A minibinder against thioredoxin TrxC

The binder covers a patch of thioredoxin TrxC from Cellvibrionales made of a short helix and nearby loops. The surface mixes an exposed tryptophan and aliphatic side chains with charged and polar groups. Structures and binding effects alike are computed here, and only experiment could confirm them.

Target sequence: MAKLQTVCPACGTLNRLDAERITDRPTCGRCHALLAPGTPQDIDDASFTRMLQKDELPLLVDFWAEWCGPCKMFAPTYAKLAATRPDVRFLKVNTERAVETAANWQIRSIPTLMLFHRGKQLARQSGAMSEPQLTQWLQQALAEMPR

Starting binder, 86 residues: DMQSRVDEIKRLYREAERVAREKGIDPKIIRRIKRHVREAEDAKNEFEEFIRRGGAGNPAKLAEIFNVFEYHYHQAKLQSEQVIAQ

Co-folded model of the target and the binder:
């Protein structure tokens, strides 16, 4: 079975496990926190760069800001999906804190969702989505990933 | 109104540019702020033109254009103020 490299959301330690075990509530070898806790993770510029370089899970990223009403209304939908998909890393990037990341990926409005895998942008969608729209969009984007 | 917000971020940008030159701040930061100011003004002009052409009947498109304006306005203001506070 293929190995998966992933970054512990609690302590940042790099973990390797059989990829099929990501759904088995695996814990970090160093800090013992859940590697797939089922909740979106807030992330800053430095941590995002490291995630892109090191984490082999698909990375779904919600770009948002405190002033953005539609972003805040979308957040529960995003969190609900995160709870059902331990095989995807759900990240939140606050565009007022992670200014470099927002600029580097050319964010032009929020909310914006982006899917990354192994350092590459695979999909991008501006605007809030309903729960069915988000589910369908993510499934479609993941199905188009190279093996 | 959108014009007064554009005037505000243009003023903040000019002050940020001056401070950055005096303090030797990375010019890429100032170029990013300028881009946000330009994008906000372009979005304002697009919004006003869409209204002028009868676009009030398409509120989804108006909201889309306004969201672009708000994003770039907030980014230009925030980043300018951070530079000025140096």
């Amino acid at each position: 079975m293929a190995k998966l490299q992933t970054v512990c959301p609690a302590c940042g330690t790099l973990n390797r496990l059989d990829a099929e075990r990501i759904t088995d509530r695996p814990t970090c070898g160093r800090c013992h926190a859940l590697l797939a806790p089922g909740t979106p993770q807030d992330i800053d510029d430095a941590s995002f760069t490291r995630m892109l370089q090191k984490d082999e899970l698909p990375l779904l990223v919600d770009f948002w800001a405190e002033w953005c009403g539609p972003c805040k209304m979308f957040a529960p939908t995003y969190a609900k999906l995160a709870a059902t998909r331990p095989d995807v890393r759900f990240l939140k990037v606050n565009t007022e804190r992670a200014v470099e990341t927002a600029a580097n990926w050319q964010i032009r409005s929020i909310p914006t969702l982006m899917l990354f895998h192994r350092g590459k942008q695979l999909a991008r969608q501006s605007g809030a989505m309903s729960e069915p729209q988000l589910t369908q969009w993510l499934q479609q984007a993941l199905a188009e990933m190279p093996r | 109104d959108m014009q007064s917000r554009v005037d505000e971020i243009k003023r903040l940008y000019r002050e940020a540019e001056r401070v950055a030159r005096e303090k030797g701040i990375d010019p890429k930061i100032i170029r990013r702020i300028k881009r946000h100011v330009r994008e906000a003004e372009d979005a304002k002009n697009e919004f006003e033109e869409f209204i002028r052409r009868g676009g009030a009947g398409n509120p989804a498109k108006l909201a889309e254009i306004f969201n672009v304006f708000e994003y770039h306005y907030h980014q230009a203001k925030l980043q300018s103020e951070q530079v000025i506070a140096q």

The binder presents mainly its third helix, where E70, Y71, H74, Q75, L78 and Q79 meet the target. From its second helix, R32 forms a salt bridge with target E100 and rests against target A103. Each variant is made from the best design so far, called the reference, and compared with it. All mutations are in the binder.

E70Y replaces a third-helix glutamate that lies against target W67. The variant scores below the reference. The tyrosine still touches W67, so the contacts do not explain the decline, though a bulky ring may fit this spot less comfortably.

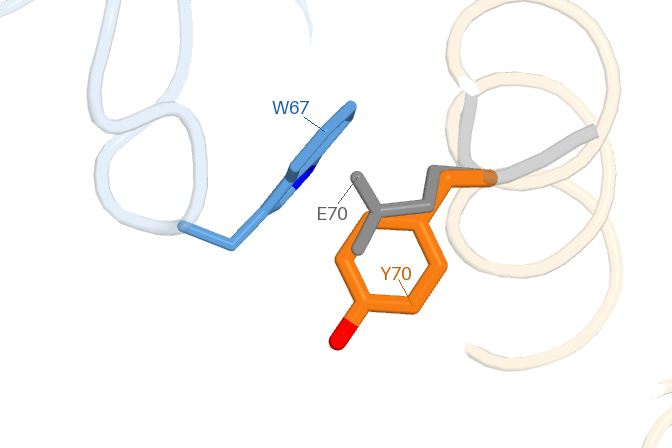
E70Y beside target W67, with the old side chain in gray, the new one in orange and the target in blue. In every panel, a dashed line is a polar contact in that particular model; some don't hold up in repeat predictions, and the text doesn't count them.

V6L lengthens a first-helix side chain that has no consistent contact with the target. Predicted binding is essentially unchanged. Leucine also stays clear of the interface, which probably explains the indifference.

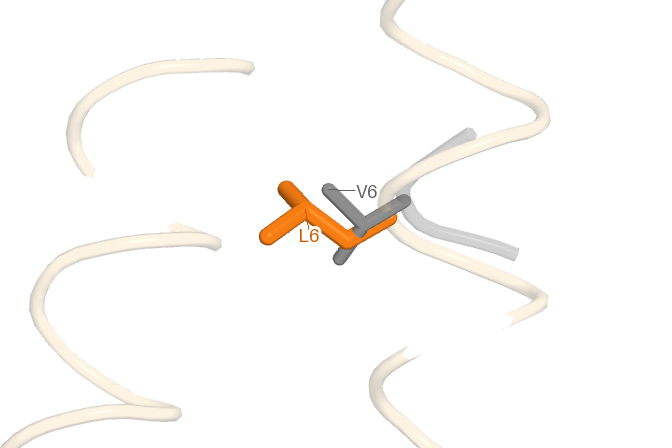
V6L, with no target residue near enough to be drawn.

N67S shortens a third-helix asparagine that grazes target S109. This variant comes out ahead in the prediction and becomes the reference. Serine touches S109 just as lightly, so no new interaction accounts for the gain. A smaller polar group may simply be easier to accommodate beside the loop.

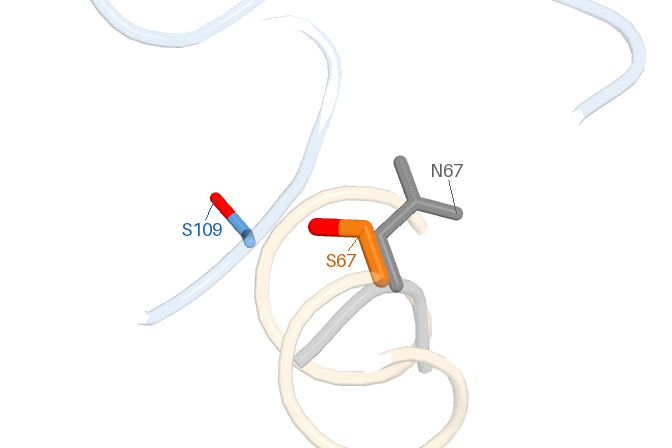
N67S and target S109.

L78R puts a positive charge on the third helix, where leucine rests against target E96. The prediction is level with the reference, and leucine stays. Arginine lies against E96 without forming a salt bridge, while binder Q75 gains packing against target T95 and binder R32 loses it against A103. Opposite charges placed side by side do not necessarily pair.

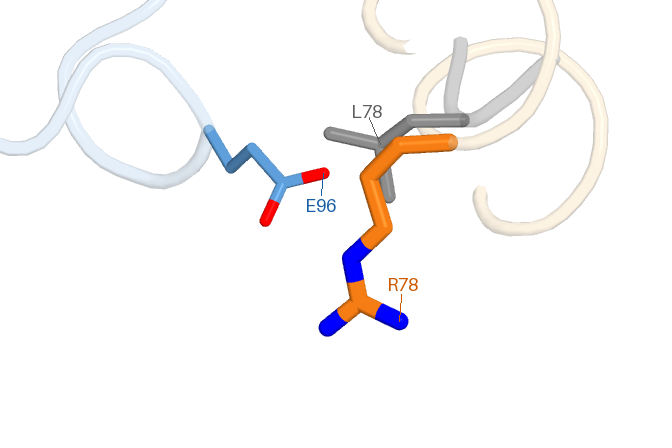
L78R and target E96.

E39N removes a negative charge from the second helix, at a position with no steady target contact in this reference. The variant scores about the same and is not kept. Asparagine only brushes target R108, apparently too lightly to matter.

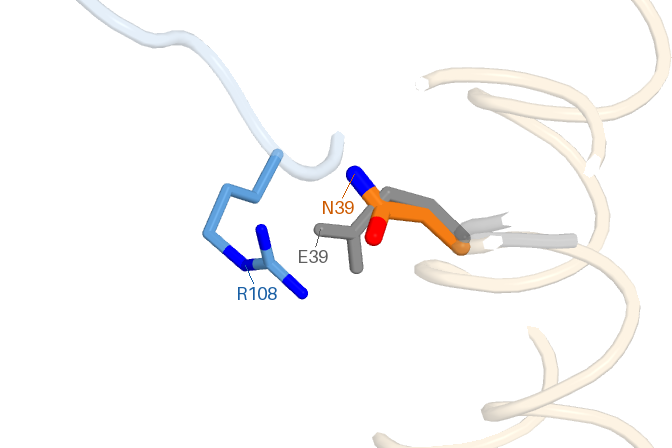
E39N and target R108.

L78M exchanges the leucine against target E96 for a flexible, unbranched side chain. Predicted binding holds steady, and the reference stands. Methionine keeps the E96 contact, although binder Q79 no longer packs against target V99. Leucine, arginine and methionine all offer a stretch of hydrocarbon, which may be all this position needs.

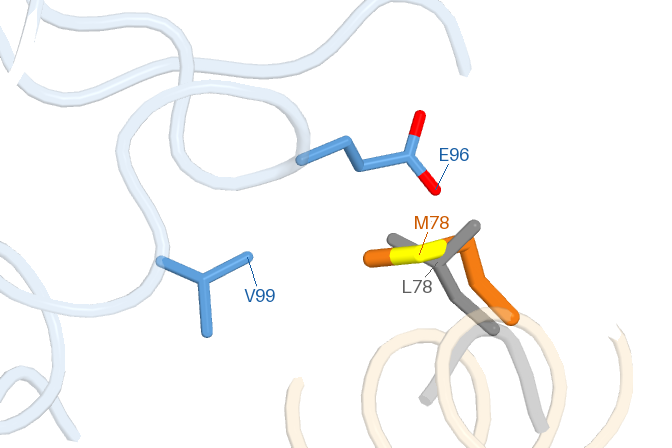
L78M with target E96 and V99.

Q75R replaces a third-helix glutamine that hydrogen bonds to the backbone of target T95. The variant falls far behind in the prediction. Arginine bonds to the backbone of both T95 and V99, but binder Q79 loses its packing against V99. The longer, charged side chain may crowd its neighbor or be costly to strip of water, and the added hydrogen bonding evidently does not compensate.

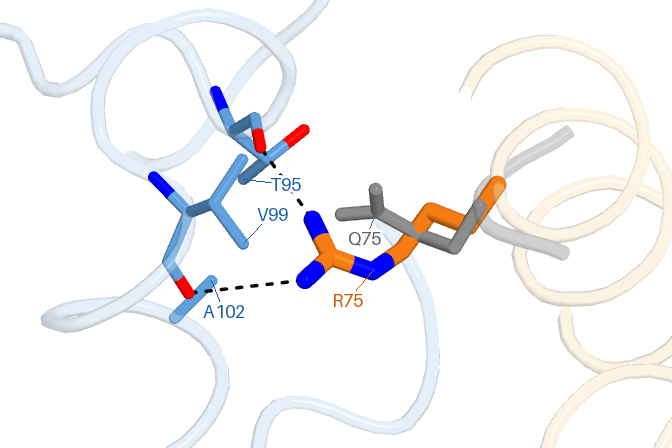
Q75R with target T95, V99 and A102.

H74K changes a third-helix histidine that sits against target W67. The result is a tie with the reference, which keeps its histidine. Lysine also lies against the tryptophan, suggesting that a ring is not required here. The salt bridge from binder R32 to target E100 disappears, with no evident net cost.

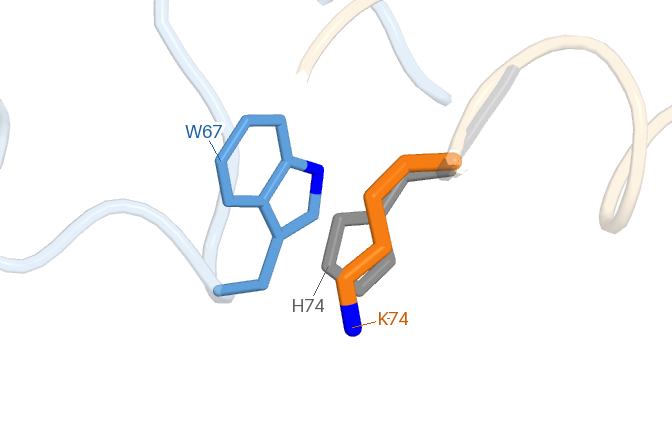
H74K and target W67.

Y71A cuts back to a methyl group the third-helix tyrosine that contacts target W67, T95, I107, R108, S109 and I110. Predicted binding is much weaker. The binder can no longer be placed on the target with confidence. The tyrosine probably anchors the complex, its broad ring bridging loops that alanine is too small to span.

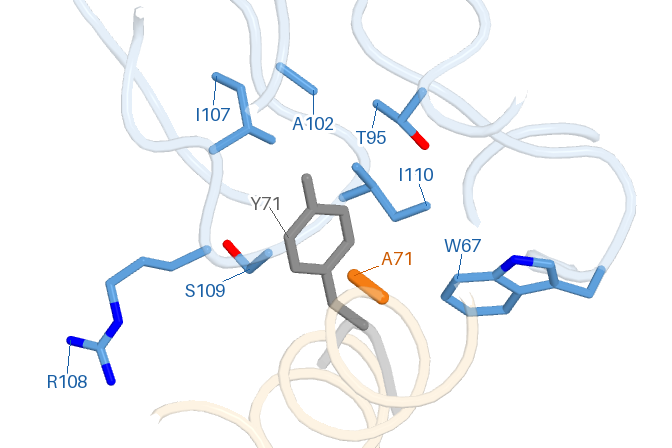
Y71A with target W67, T95, A102, I107, R108, S109 and I110.

Q79N shortens by one methylene the third-helix glutamine that packs against target V99. It scores below the reference. Asparagine retains the amide but hardly reaches V99, so side-chain length seems to be part of what this position needs.

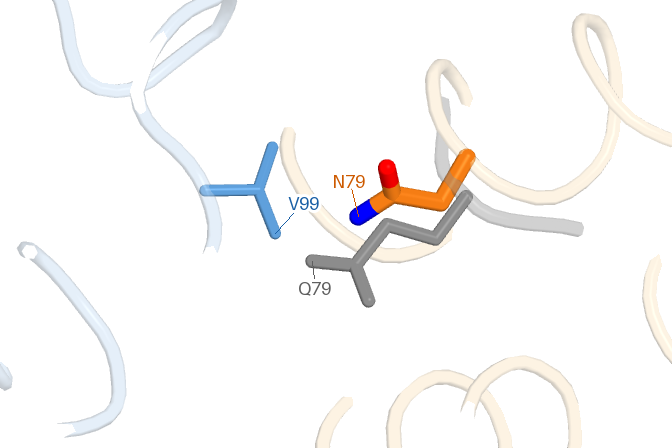
Q79N and target V99.

Q79M gives the same glutamine, lying against target V99, a nonpolar replacement of similar length. The variant comes out behind in the prediction. Methionine maintains the V99 contact, while binder R32 loses its contact with A103. Reach alone therefore appears insufficient, and the polar tip of glutamine may suit these surroundings better, although the contacts do not show why.

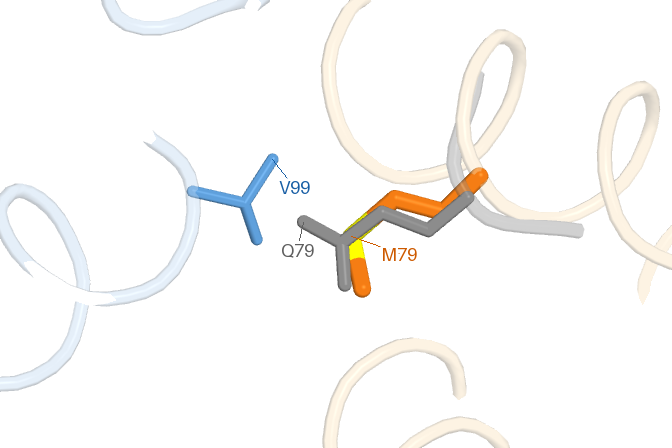
Q79M and target V99.

H36Y places a larger aromatic ring on the second helix, where histidine makes no lasting contact with the target. Predicted binding is stronger, and this variant, which also carries N67S, becomes the reference. The tyrosine itself only skims target A103. Elsewhere, binder H72 now packs against target R108 and binder R32 leaves A103, so the benefit may come from a small adjustment in how the helices sit on the target.

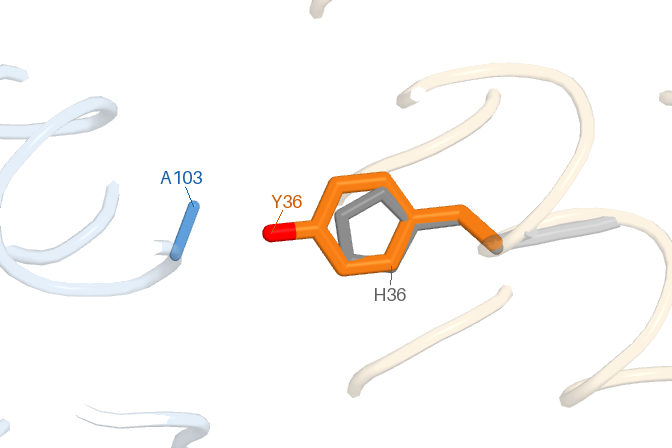
H36Y and target A103.

Y71I substitutes a branched aliphatic side chain for the tyrosine that contacts target W67, T95 and the loop from I107 to I110. The variant scores below the reference. Isoleucine keeps W67, I107, R108 and I110 but gives up T95 and S109, and binder Q79 loses its packing against V99. Taken with the alanine variant, this suggests that hydrophobic bulk preserves the binding arrangement, while the longer aromatic side chain fills the site more completely.

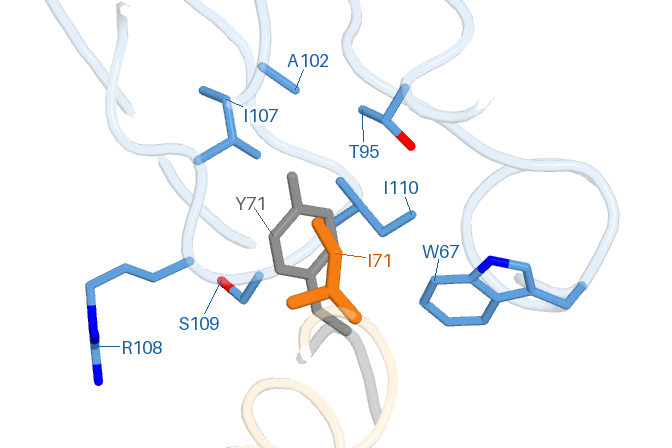
Y71I with target W67, T95, A102, I107, R108, S109 and I110.

E70V puts a short, branched side chain in place of the glutamate against target W67. The variant lands far below the reference in the prediction. No reliable binding arrangement emerges, leaving no contacts to interpret. Valine branches next to the backbone and is a relatively poor helix former, so it may disturb the helix immediately beside binder Y71.

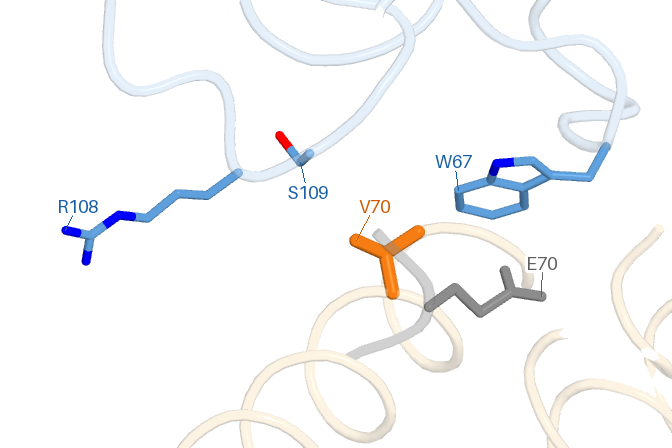
E70V with target W67, R108 and S109.

Q79K brings a positive charge to the glutamine position that packs against target V99. Predicted binding is far weaker. Lysine trades that packing for a hydrogen bond to the backbone of target E96, with no salt bridge. Since asparagine and methionine also fall short, the site seems to prefer the combination of length and a neutral amide that glutamine supplies.

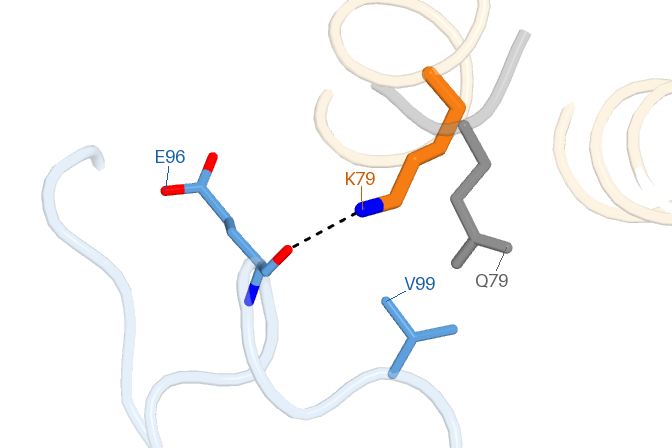
Q79K with target E96 and V99.

K28H replaces a second-helix lysine that has no regular contact with the target. The prediction hardly moves, and lysine is retained. Histidine makes only a glancing contact with target E100, consistent with a position on the fringe of the interface.

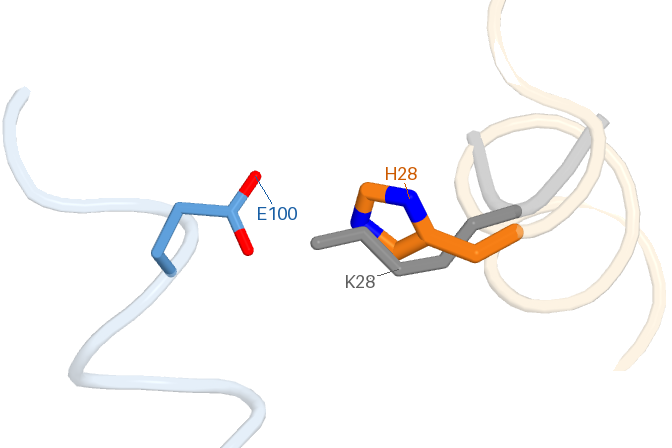
K28H and target E100.

V68L enlarges a third-helix valine that lightly touches target R108 and S109. It scores on a par with the reference and is not carried forward. Leucine packs more fully against R108 but no longer touches S109. A little more hydrocarbon against a flexible arginine seems to be worth little.

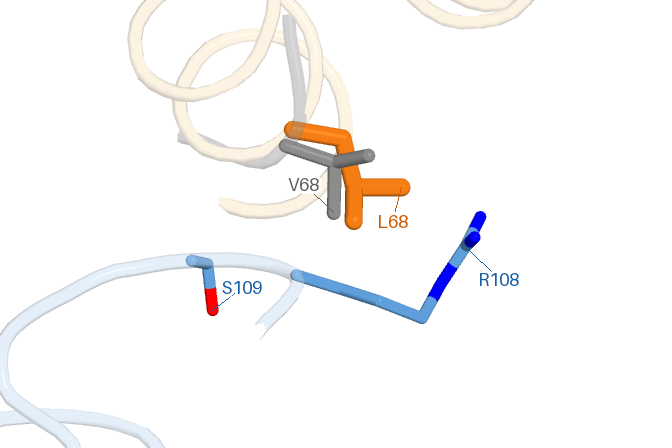
V68L with target R108 and S109.

H72N swaps the third-helix histidine that lies against target R108 for a small amide. Predicted binding is much the same, so histidine remains. Asparagine hydrogen bonds to the backbone of R108, and binder R32 regains its contact with A103. Packing and hydrogen bonding appear to be roughly equivalent ways of meeting this part of the loop.

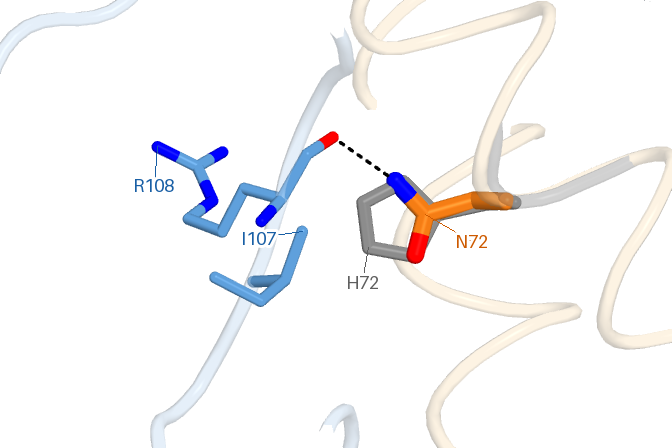
H72N with target I107 and R108.

E70A trims the glutamate against target W67 to a methyl group. The variant draws level in the prediction, leaving the reference unchanged. Alanine still touches W67, which suggests that the negative charge is dispensable. Glutamate and alanine both favor helices and are slim near the backbone, so the setbacks with tyrosine and valine more likely reflect shape or helix preference.

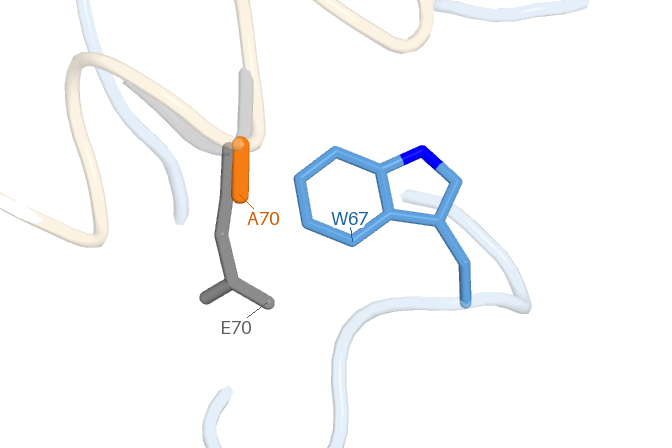
E70A and target W67.

The best design overall is N67S+H36Y. It scores far above the starting binder, and its interface is predicted with confidence. In this model binder E39, though unmutated, forms a salt bridge with target R108.

Final binder: DMQSRVDEIKRLYREAERVAREKGIDPKIIRRIKRYVREAEDAKNEFEEFIRRGGAGNPAKLAEIFSVFEYHYHQAKLQSEQVIAQ

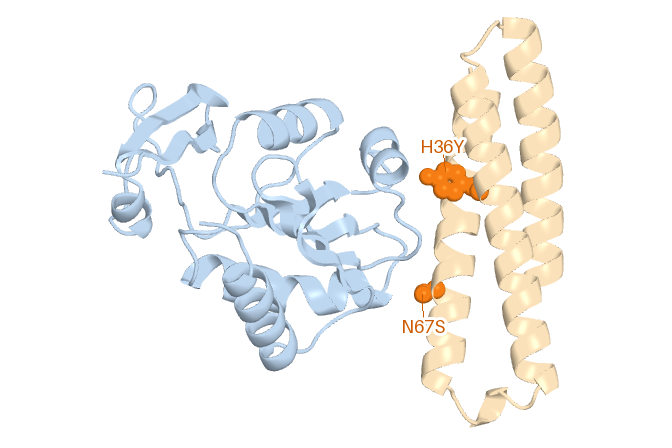
The whole final complex, with the target in pale blue, the binder in pale orange and the N67S+H36Y side chains as orange spheres.

For this surface of TrxC, the predictions favor an interface carried by binder positions 71, 75 and 79 on one helix. Position 71 wants a large aromatic side chain, with tyrosine spanning target W67, T95 and the loop from I107 to I110. Glutamine is preferred at 75, to hydrogen bond with the backbone of target T95, and at 79, to lie against target V99. At the edges, a small serine at binder position 67 and a tyrosine at 36 improve predicted binding while making little direct contact.

The surrounding binder positions allow more choice: glutamate or alanine at 70 and histidine or lysine at 74, both against target W67; valine or leucine at 68 and histidine or asparagine at 72, beside target R108; and leucine, methionine or arginine at 78, against target E96. The predictions argue against shrinking Y71, placing valine or tyrosine at 70, and making position 79 shorter or nonpolar. They also strongly disfavor long, positively charged side chains at 75 and 79, even when these make new hydrogen bonds near the acidic residues of the target.